Exploring the interface between a minibinder and GldH

The target is the gliding motility lipoprotein GldH from Bacteroidota, possibly a single domain of it: MRNKHLLHLLFWSGSILMLASCDPGRVYEKNEPVSVDGWFYADTREFTVQIPDTSAAYNVFVNIRHTTDFDYSNLWLKLQTLLPDSTRLTDKVELSLADPDGTWHGNCLDGICYTTVLIRTNVHFPKAGYHTFSLTQDMRIDPLPHVLDVGVRIERVSP

The starting binder has 65 residues: MDKVLRAYLDGLEDPEDEPFKEAFLKVMEILLDEGYTSREAIIIAQEILKEEFPEFFSSRRGIKK

Folding the sequences together gives this model.
């Protein structure tokens, strides 16, 4: 039933896939869909991330998947971070999604763009453990149309 | 107050938003009493209030050509 050629192809394919890994420093990445009608204020997206090491620096990104019908070059977010000690930090963050000339920063295919925006660079976490990042859109329209997915990505900075 | 309406009002914290917030709540009361859901009512209220509060709705918007 199984043949020797199929097993050899899977072995070689597995090796190629491992070599094609382009982000060995990634600690976390997850994306969550929003409503088909857009991103509502009440639909806060939460991401719980285990941070393993307080001595390391990290980069934090927000991922946005949106259609090319998105009307603006930017996306204001409200970011809330719940730390392991129950401290709650609140900040507003502006994502840049396009140049003023309308060129999308993200990777676009078939009218859908995926943009990963660096929002924090070289940050150290005061404690190791679970951190919850909560994202709410802050564009003064509810819902915000043409948003498909919202996500968080965290990378360890290479020494 | 339901979760949807509370989430909207939580974004209206600044003192400069009070005139809009007052008008918004008046429109919302009418629409909810007429049987709209909170989400439907919010969409309608925003369309009604765009003409009276144009600067509120245009803030936070980057230009794309």
């Amino acid at each position: 039933m199984r043949n020797k050629h199929l097993l050899h192809l899977l072995f070689w394919s597995g090796s190629i896939l491992m070599l094609a890994s382009c982000d060995p420093g990634r600690v976390y990445e997850k994306n969550e869909p929003v409503s088909v009608d857009g991103w509502f204020y009440a639909d806060t997206r939460e991401f719980t991330v285990q941070i393993p090491d307080t001595s390391a620096a990290y980069n934090v990104f927000v991922n946005i998947r949106h259609t090319t019908d998105f009307d603006y070059s930017n996306l204001w977010l409200k970011l809330q971070t719940l730390l392991p000690d129950s401290t709650r930090l609140t900040d507003k963050v502006e994502l840049s999604l396009a140049d003023p000339d309308g060129t999308w920063h993200g990777n676009c295919l078939d009218g859908i763009c995926y943009t990963t925006v660096l929002i924090r660079t070289n940050v150290h976490f005061p404690k190791a453990g679970y951190h919850t990042f909560s994202l709410t859109q802050d564009m003064r329209i509810d819902p915000l149309p043409h948003v498909l997915d919202v996500g968080v990505r965290i990378e360890r900075v290479s020494p | 107050m339901d979760k949807v309406l509370r989430a909207y009002l939580d974004g209206l914290e600044d003192p400069e938003d009070e005139p809009f917030k007052e008008a918004f709540l008046k429109v919302m009361e009418i629409l909810l009493d007429e049987g709209y859901t909170s989400r439907e009512a919010i969409i309608i209220a925003q369309e009604i209030l765009k003409e009276e509060f144009p600067e509120f709705f245009s803030s936070r918007r980057g230009i794309k050509k």

The site on the target consists mostly of loops. It includes a patch from F40 to D43, a stretch from D138 to P143, the strand lysines K78 and K92, and an aromatic-rich region around Y72, W76 and W104. All structures and binding outcomes here come from prediction rather than experiment.

Each candidate makes one or two replacements in the template, the best design so far. Residues belong to the binder unless marked as the target's.

Q: G11, in helix 1, only grazes target K78. What verdict would you give G11A?

A: Favourable; predicted binding rises sharply. A11 rests against target Y41. The added methyl group probably supplies nonpolar contact, and alanine may also steady the helix. This candidate becomes the template.

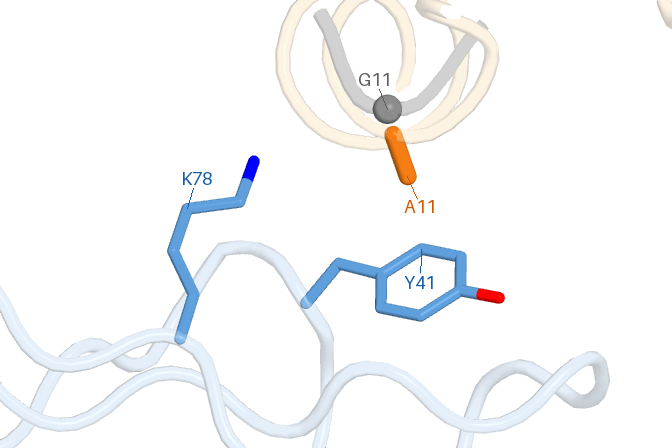
G11A beside target Y41 and K78, with the old side chain gray, the new one orange and target residues blue. Each close-up shows one of several predicted models, with close polar atoms joined by dashes; the discussion ignores those that don't recur across predictions.

Q: Loop residue E13 forms salt bridges with target K78 and K92, and D17 in helix 2 forms one with target R140. Does E13K with D17P compromise binding?

A: Yes, severely in the prediction, and no reliable bound arrangement emerges. Lysine would face like charges, while proline removes an acid and may distort the helix. Either could be responsible.

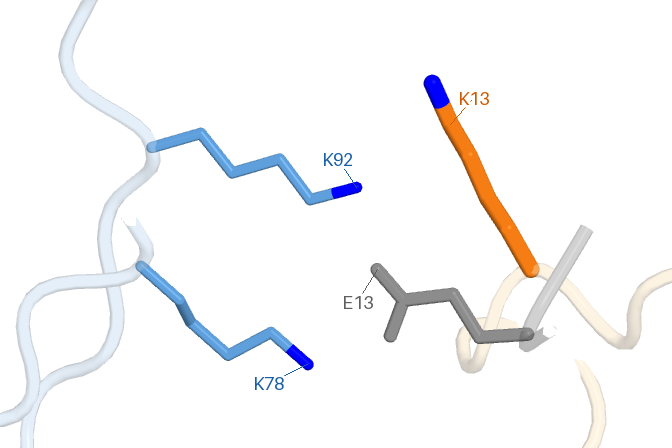
E13K laid onto the template's pose, near target K78 and K92.

Q: Y8, in helix 1, lies against target Y41 and D142. Could you let me know whether Y8I is likely to hurt the interaction?

A: Yes, it is predicted to hurt badly, leaving the binder's position uncertain. The tyrosine ring seems to span two target loops in a way that the shorter, branched isoleucine cannot.

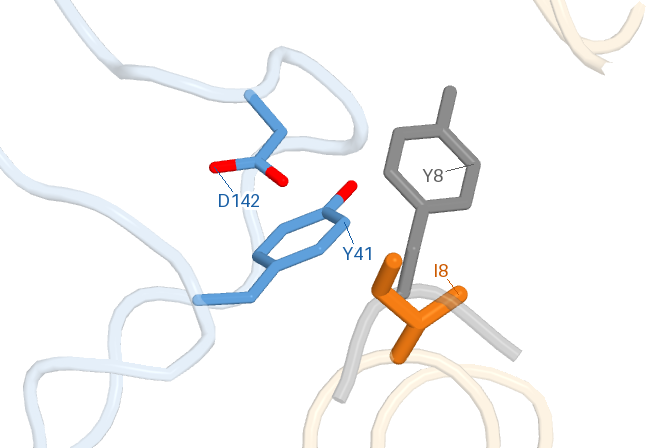
Y8I with target Y41 and D142.

Q: Q46, in helix 3, touches target D142 and hydrogen-bonds to its backbone. Does binding get worse or better with Q46V?

A: Much worse, by prediction, with no dependable placement on the target. Valine has neither glutamine's reach nor its amide, so the lost hydrogen bond is a plausible cause.

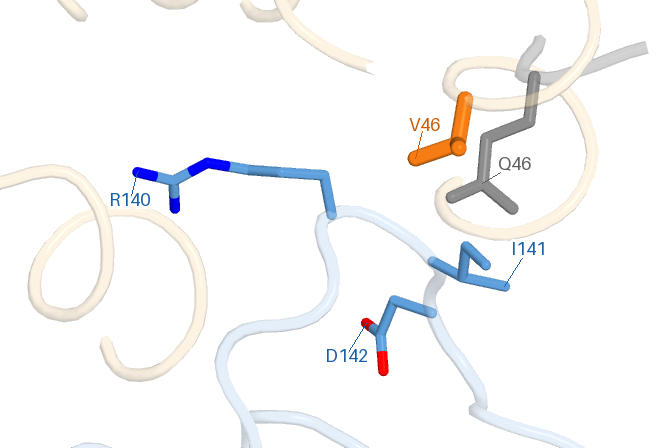
Q46V with target R140, I141 and D142.

Q: R60, in the C-terminal tail, lies against target W76 and R140 and forms a salt bridge and a hydrogen bond with target D138. Its backbone also bonds to target N74. Is binding tighter, looser or the same with R60P?

A: Far looser, as modelled. P60 merely skims target Y72, M139 and R140, while R61 picks up target W76 and M139. That apparently cannot make up for losing the long, charged side chain at position 60.

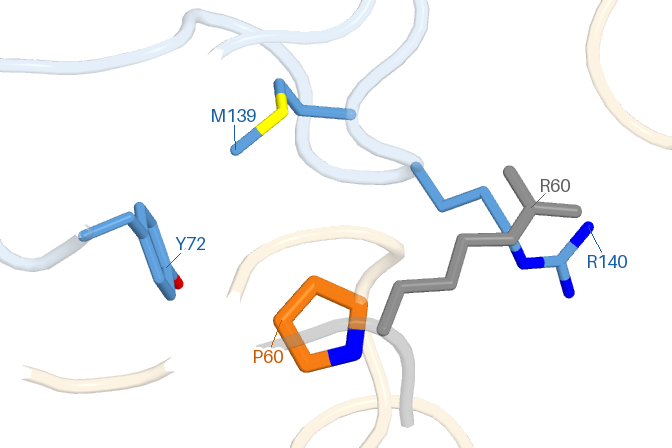
R60P near target Y72, M139 and R140, with the old binder laid onto the new pose.

Q: E13 pairs with target K78 and K92 and also sits near the acidic target D138. What's the likely effect of E13D?

A: A gain in predicted binding. D13 keeps both salt bridges and is no longer close to target D138, so the shorter acid may preserve attraction while easing repulsion. Elsewhere, K64 gains contact with target S73. E13D joins the template.

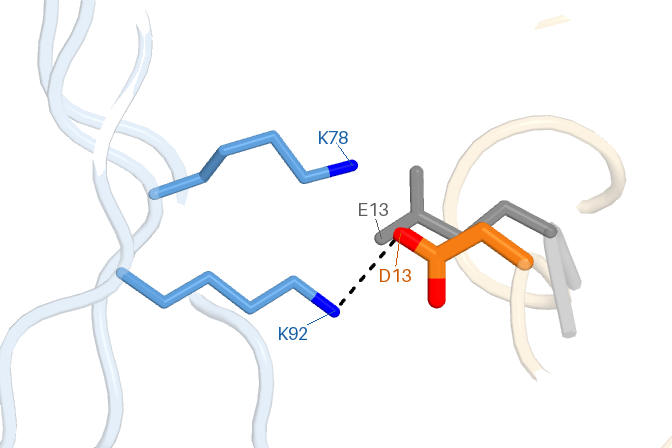
E13D with target K78 and K92.

Q: V4, in helix 1, brushes target A42, while K64 in the tail meets target D71, Y72, S73, G102 and W104. What verdict would you give V4A with K64R?

A: Favourable; computed binding goes up. A4 has no lasting contact. R64 keeps the lysine's partners except target D71 and adds a hydrogen bond to the backbone of target G102, while R39 loses its salt bridge to target D43. Arginine's flat, hydrogen-donating end may suit this aromatic region, but neither replacement is tested alone. Both enter the template.

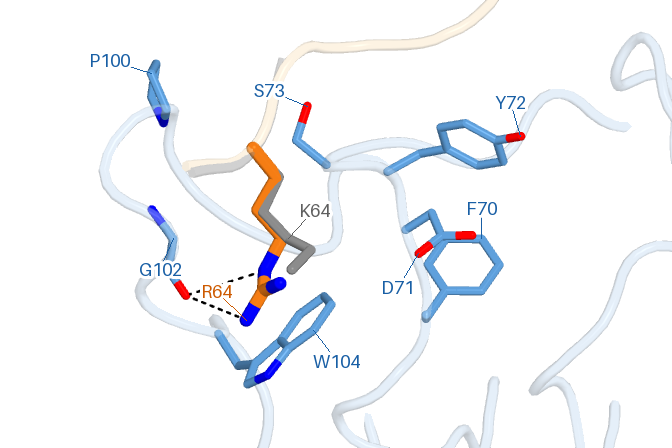
K64R among target residues including Y72, S73, G102 and W104.

Q: Q46 engages target I141 and the backbone of target D142, and R60's partners include target W76, D138 and R140. Does Q46R with R60W compromise binding?

A: Yes, a large loss is predicted, and the complex has no trustworthy arrangement. Tryptophan cannot form the salt bridge, and arginine may fit poorly where glutamine sits. Their effects cannot be separated.

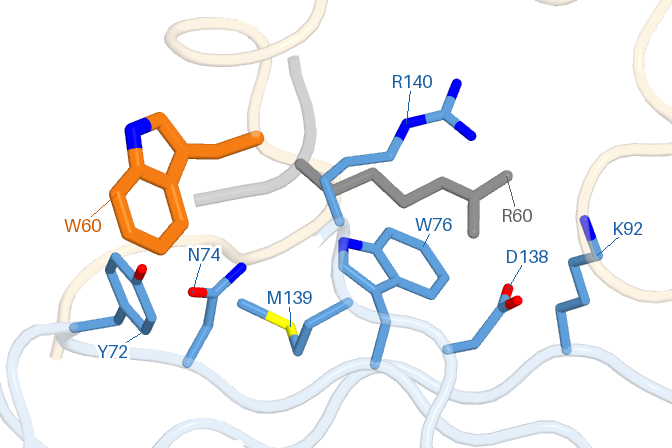
R60W laid onto the template's pose, near target W76, D138 and R140.

Q: D13 bridges target K78 and K92. Could you say whether D13F is likely to hurt the interaction?

A: Yes, it is expected to hurt greatly, and the binder cannot be placed with confidence. An uncharged ring cannot form either salt bridge, which suggests that this position depends on its negative charge.

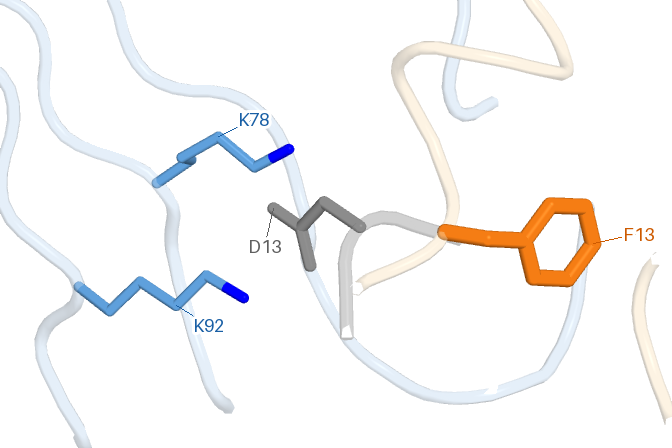
D13F laid onto the template's pose, beside target K78 and K92.

Q: L12, in the loop after helix 1, makes only glancing contact with target R140. Does binding get worse or better with L12I?

A: Worse, according to the prediction. I12 has no persistent contact, and the backbone of D10 loses its hydrogen bond to target K78, although F56, R60 and K65 gain contacts. Branching nearer the backbone may shift the loop.

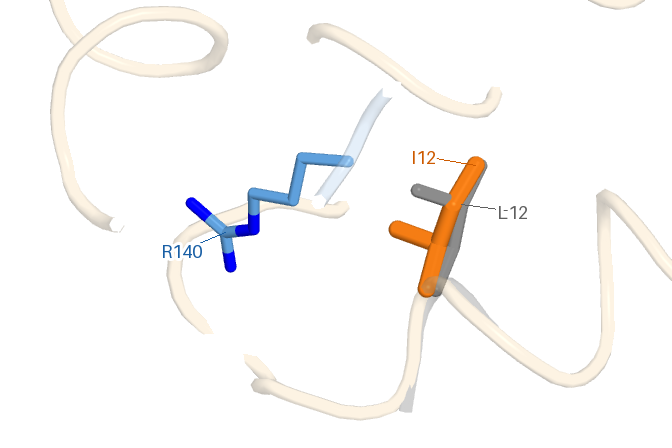
L12I with target R140.

Q: A7, in helix 1, sits against target Y41 and A42, and R60 pairs with target D138. Is binding tighter, looser or the same with A7M and R60Q?

A: Much looser, as computed. M7 keeps alanine's partners, but Q60 retains only target R140. K3 loses target A42, and both D10 and D13 lose their bonds to target K78. The missing charge at 60, a helix displaced by methionine, or both could explain this.

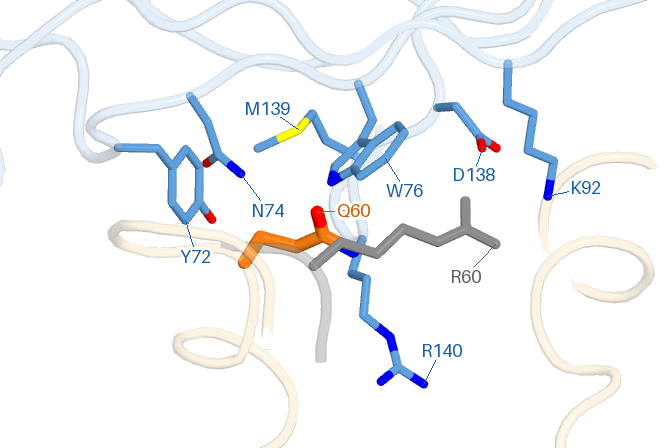
R60Q among target residues including N74, W76, D138 and R140.

Q: R39, in helix 3, leans on target F40. What's the likely effect of R39V?

A: No real change is predicted. V39 still meets target F40, suggesting that nonpolar contact is enough here and the charge is dispensable. The template keeps R39.

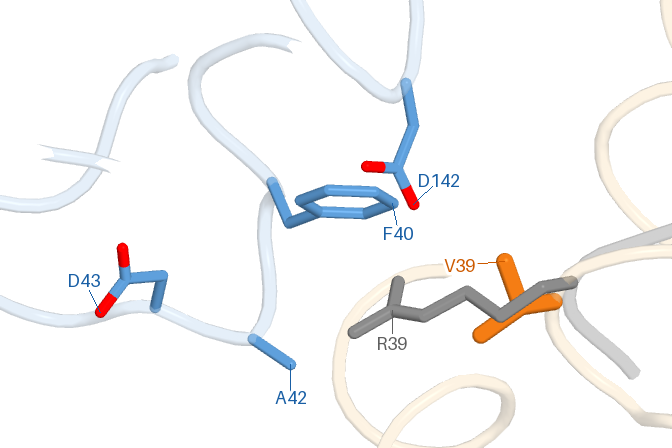
R39V with target F40, A42, D43 and D142.

Q: I43, in helix 3, lightly contacts target D142, and I63 in the tail grazes target S73 and P100. What verdict would you give I43K with I63V?

A: Unfavourable; predicted binding goes down. Both new residues remain marginal contacts, with K43 also brushing target P143. D10 loses its bond to target K78, while R39 and F56 gain bonds to target D43 and R140, respectively. These mixed changes don't explain the decline.

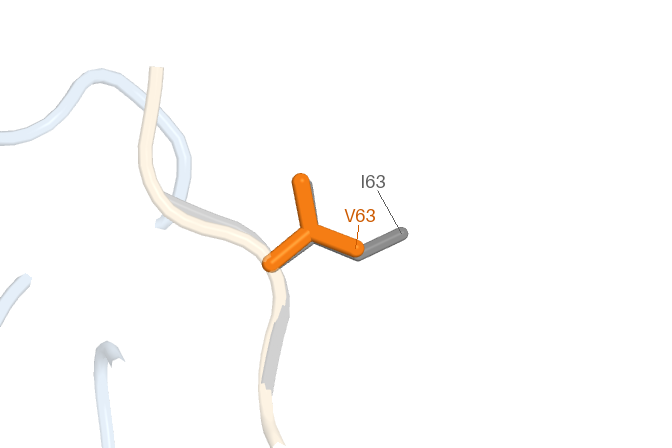
I63V, with no target residue close enough to be drawn.

Q: A7 nestles against target Y41 and A42, while I63 only skims the target. Does A7V with I63M compromise binding?

A: Yes, modelled binding falls steeply. V7 keeps the same partners and M63 reaches target Y72, but K3 loses target A42, D10 loses its bond to target K78, and R60 lies less snugly against target D138. The K3 and D10 losses also accompany A7M, hinting that bulk at 7 displaces helix 1, though both candidates carry a second replacement.

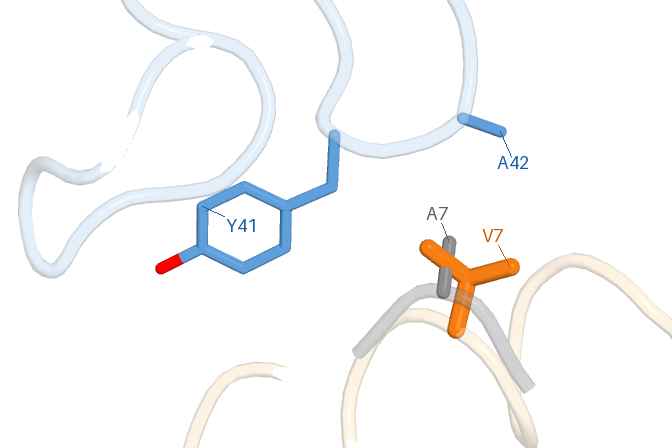
A7V with target Y41 and A42.

Q: F56, in helix 4, rests against target R140. Could you let me know whether F56N is likely to hurt the interaction?

A: Yes, the predicted damage is large. N56 hardly reaches target R140, S59 loses its hydrogen bond to that residue, and the backbones of D10 and R60 lose theirs to target K78 and N74. The ring probably both covers the target arginine and helps position the tail.

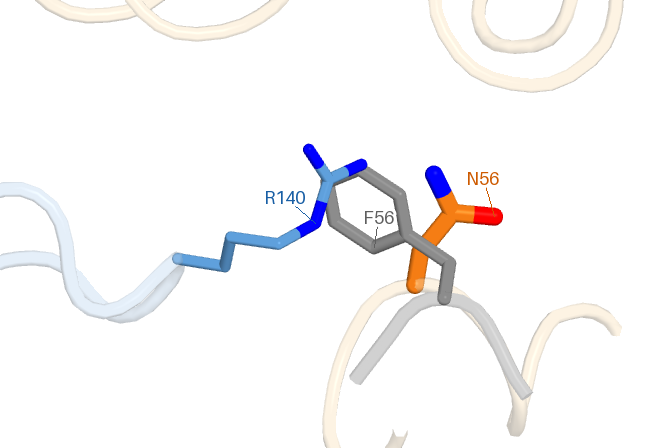
F56N with target R140.

Q: In the current template, R60 still engages target N74, W76, D138 and R140. Is binding tighter, looser or the same with R60P in this setting?

A: Again far looser in the prediction. P60 just brushes target W76. R61 takes over contacts with target N74 and W76, but leaves target Y72 and nears the like-charged target K92. G62 loses its bond to target N74, and R64 parts from target W104. Proline appears to pull the tail out of register as well as removing the salt bridge.

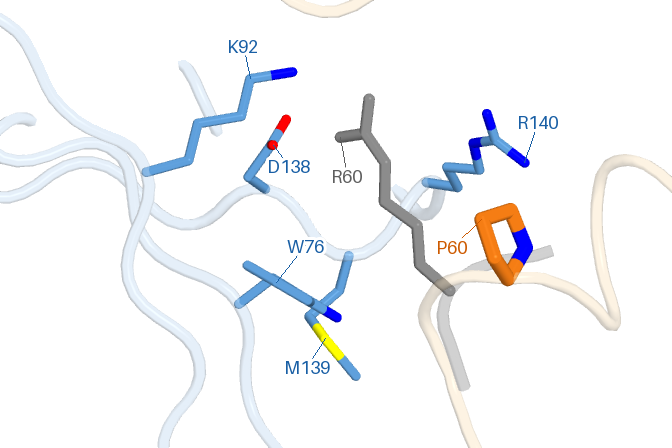
R60P with target W76, K92, D138, M139 and R140.

Q: I42, in helix 3, has only slight contact with target D142, while R64 meets target Y72, S73, G102 and W104. What's the likely effect of I42H with R64Y?

A: A large predicted loss, without a reliable bound structure. Histidine may disturb the binder's own packing, and tyrosine may not reproduce arginine's hydrogen bond. This candidate cannot distinguish the two.

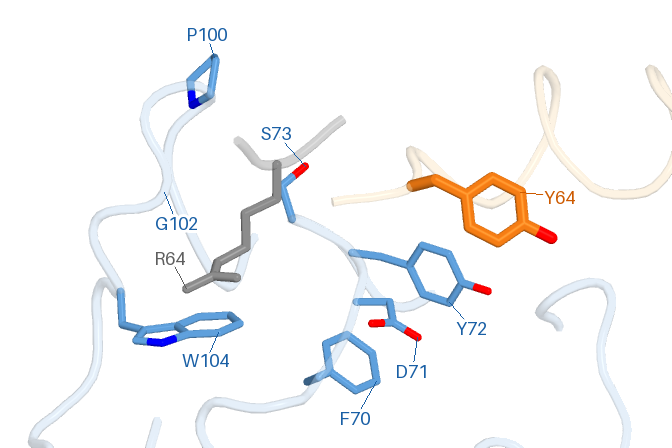
R64Y laid onto the template's pose, near target Y72, S73, G102 and W104.

Q: I42 sits at the fringe of target D142. What's the likely effect of I42K alone?

A: A steep fall in computed binding, with the binder's placement unresolved. So faint a contact doesn't explain it. Isoleucine may support the binder's fold, a role that a charged side chain would fill poorly.

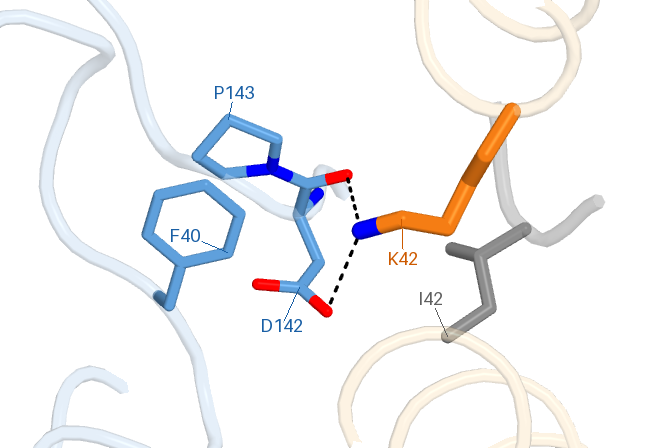
I42K with target F40, D142 and P143.

Q: K50, in helix 3, just reaches target I141. What verdict would you give K50T?

A: Neutral; predicted binding is about flat. T50 makes no consistent contact, so the lysine's light touch probably contributes little. The template keeps K50.

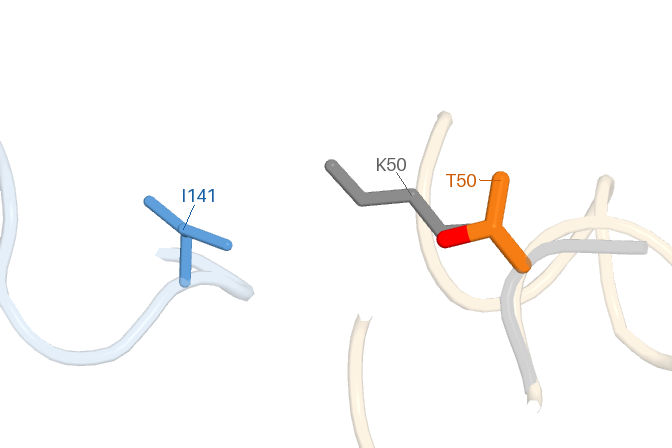
K50T with target I141.

The best design overall carries V4A, G11A, E13D and K64R. It is predicted to bind far better than the starting binder, with a confidently modelled interface. Its sequence is: MDKALRAYLDALDDPEDEPFKEAFLKVMEILLDEGYTSREAIIIAQEILKEEFPEFFSSRRGIRK

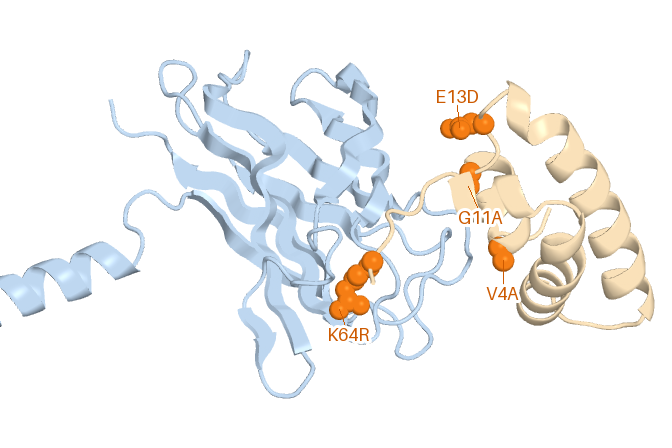
The final complex, with the target pale blue, the binder pale orange and side chains that differ from the start as orange spheres.

Against this target, the predictions favour a binder that holds several loops with its helices and lays its tail across the aromatic region. Target Y41 is well served by tyrosine at 8 and alanine at 7 and 11. Target K78 and K92 call for an acid at 13, preferably aspartate. Glutamine at 46 bonds to the backbone of target D142, and the ring of F56 meets target R140, alongside D17 and S59. In the tail, the favoured design has arginine at 60 for target W76 and D138, and arginine at 64 for target Y72, G102 and W104, though the gain with R64 is seen only together with V4A.

The predictions tolerate valine at 39 and threonine at 50. They argue against removing the charge at 13, the rings at 8 and 56 or the amide at 46, against replacing R60 and, less certainly, against adding bulk at 7. They also favour keeping L12 and I42, which shows that a residue with little target contact is not necessarily free to change.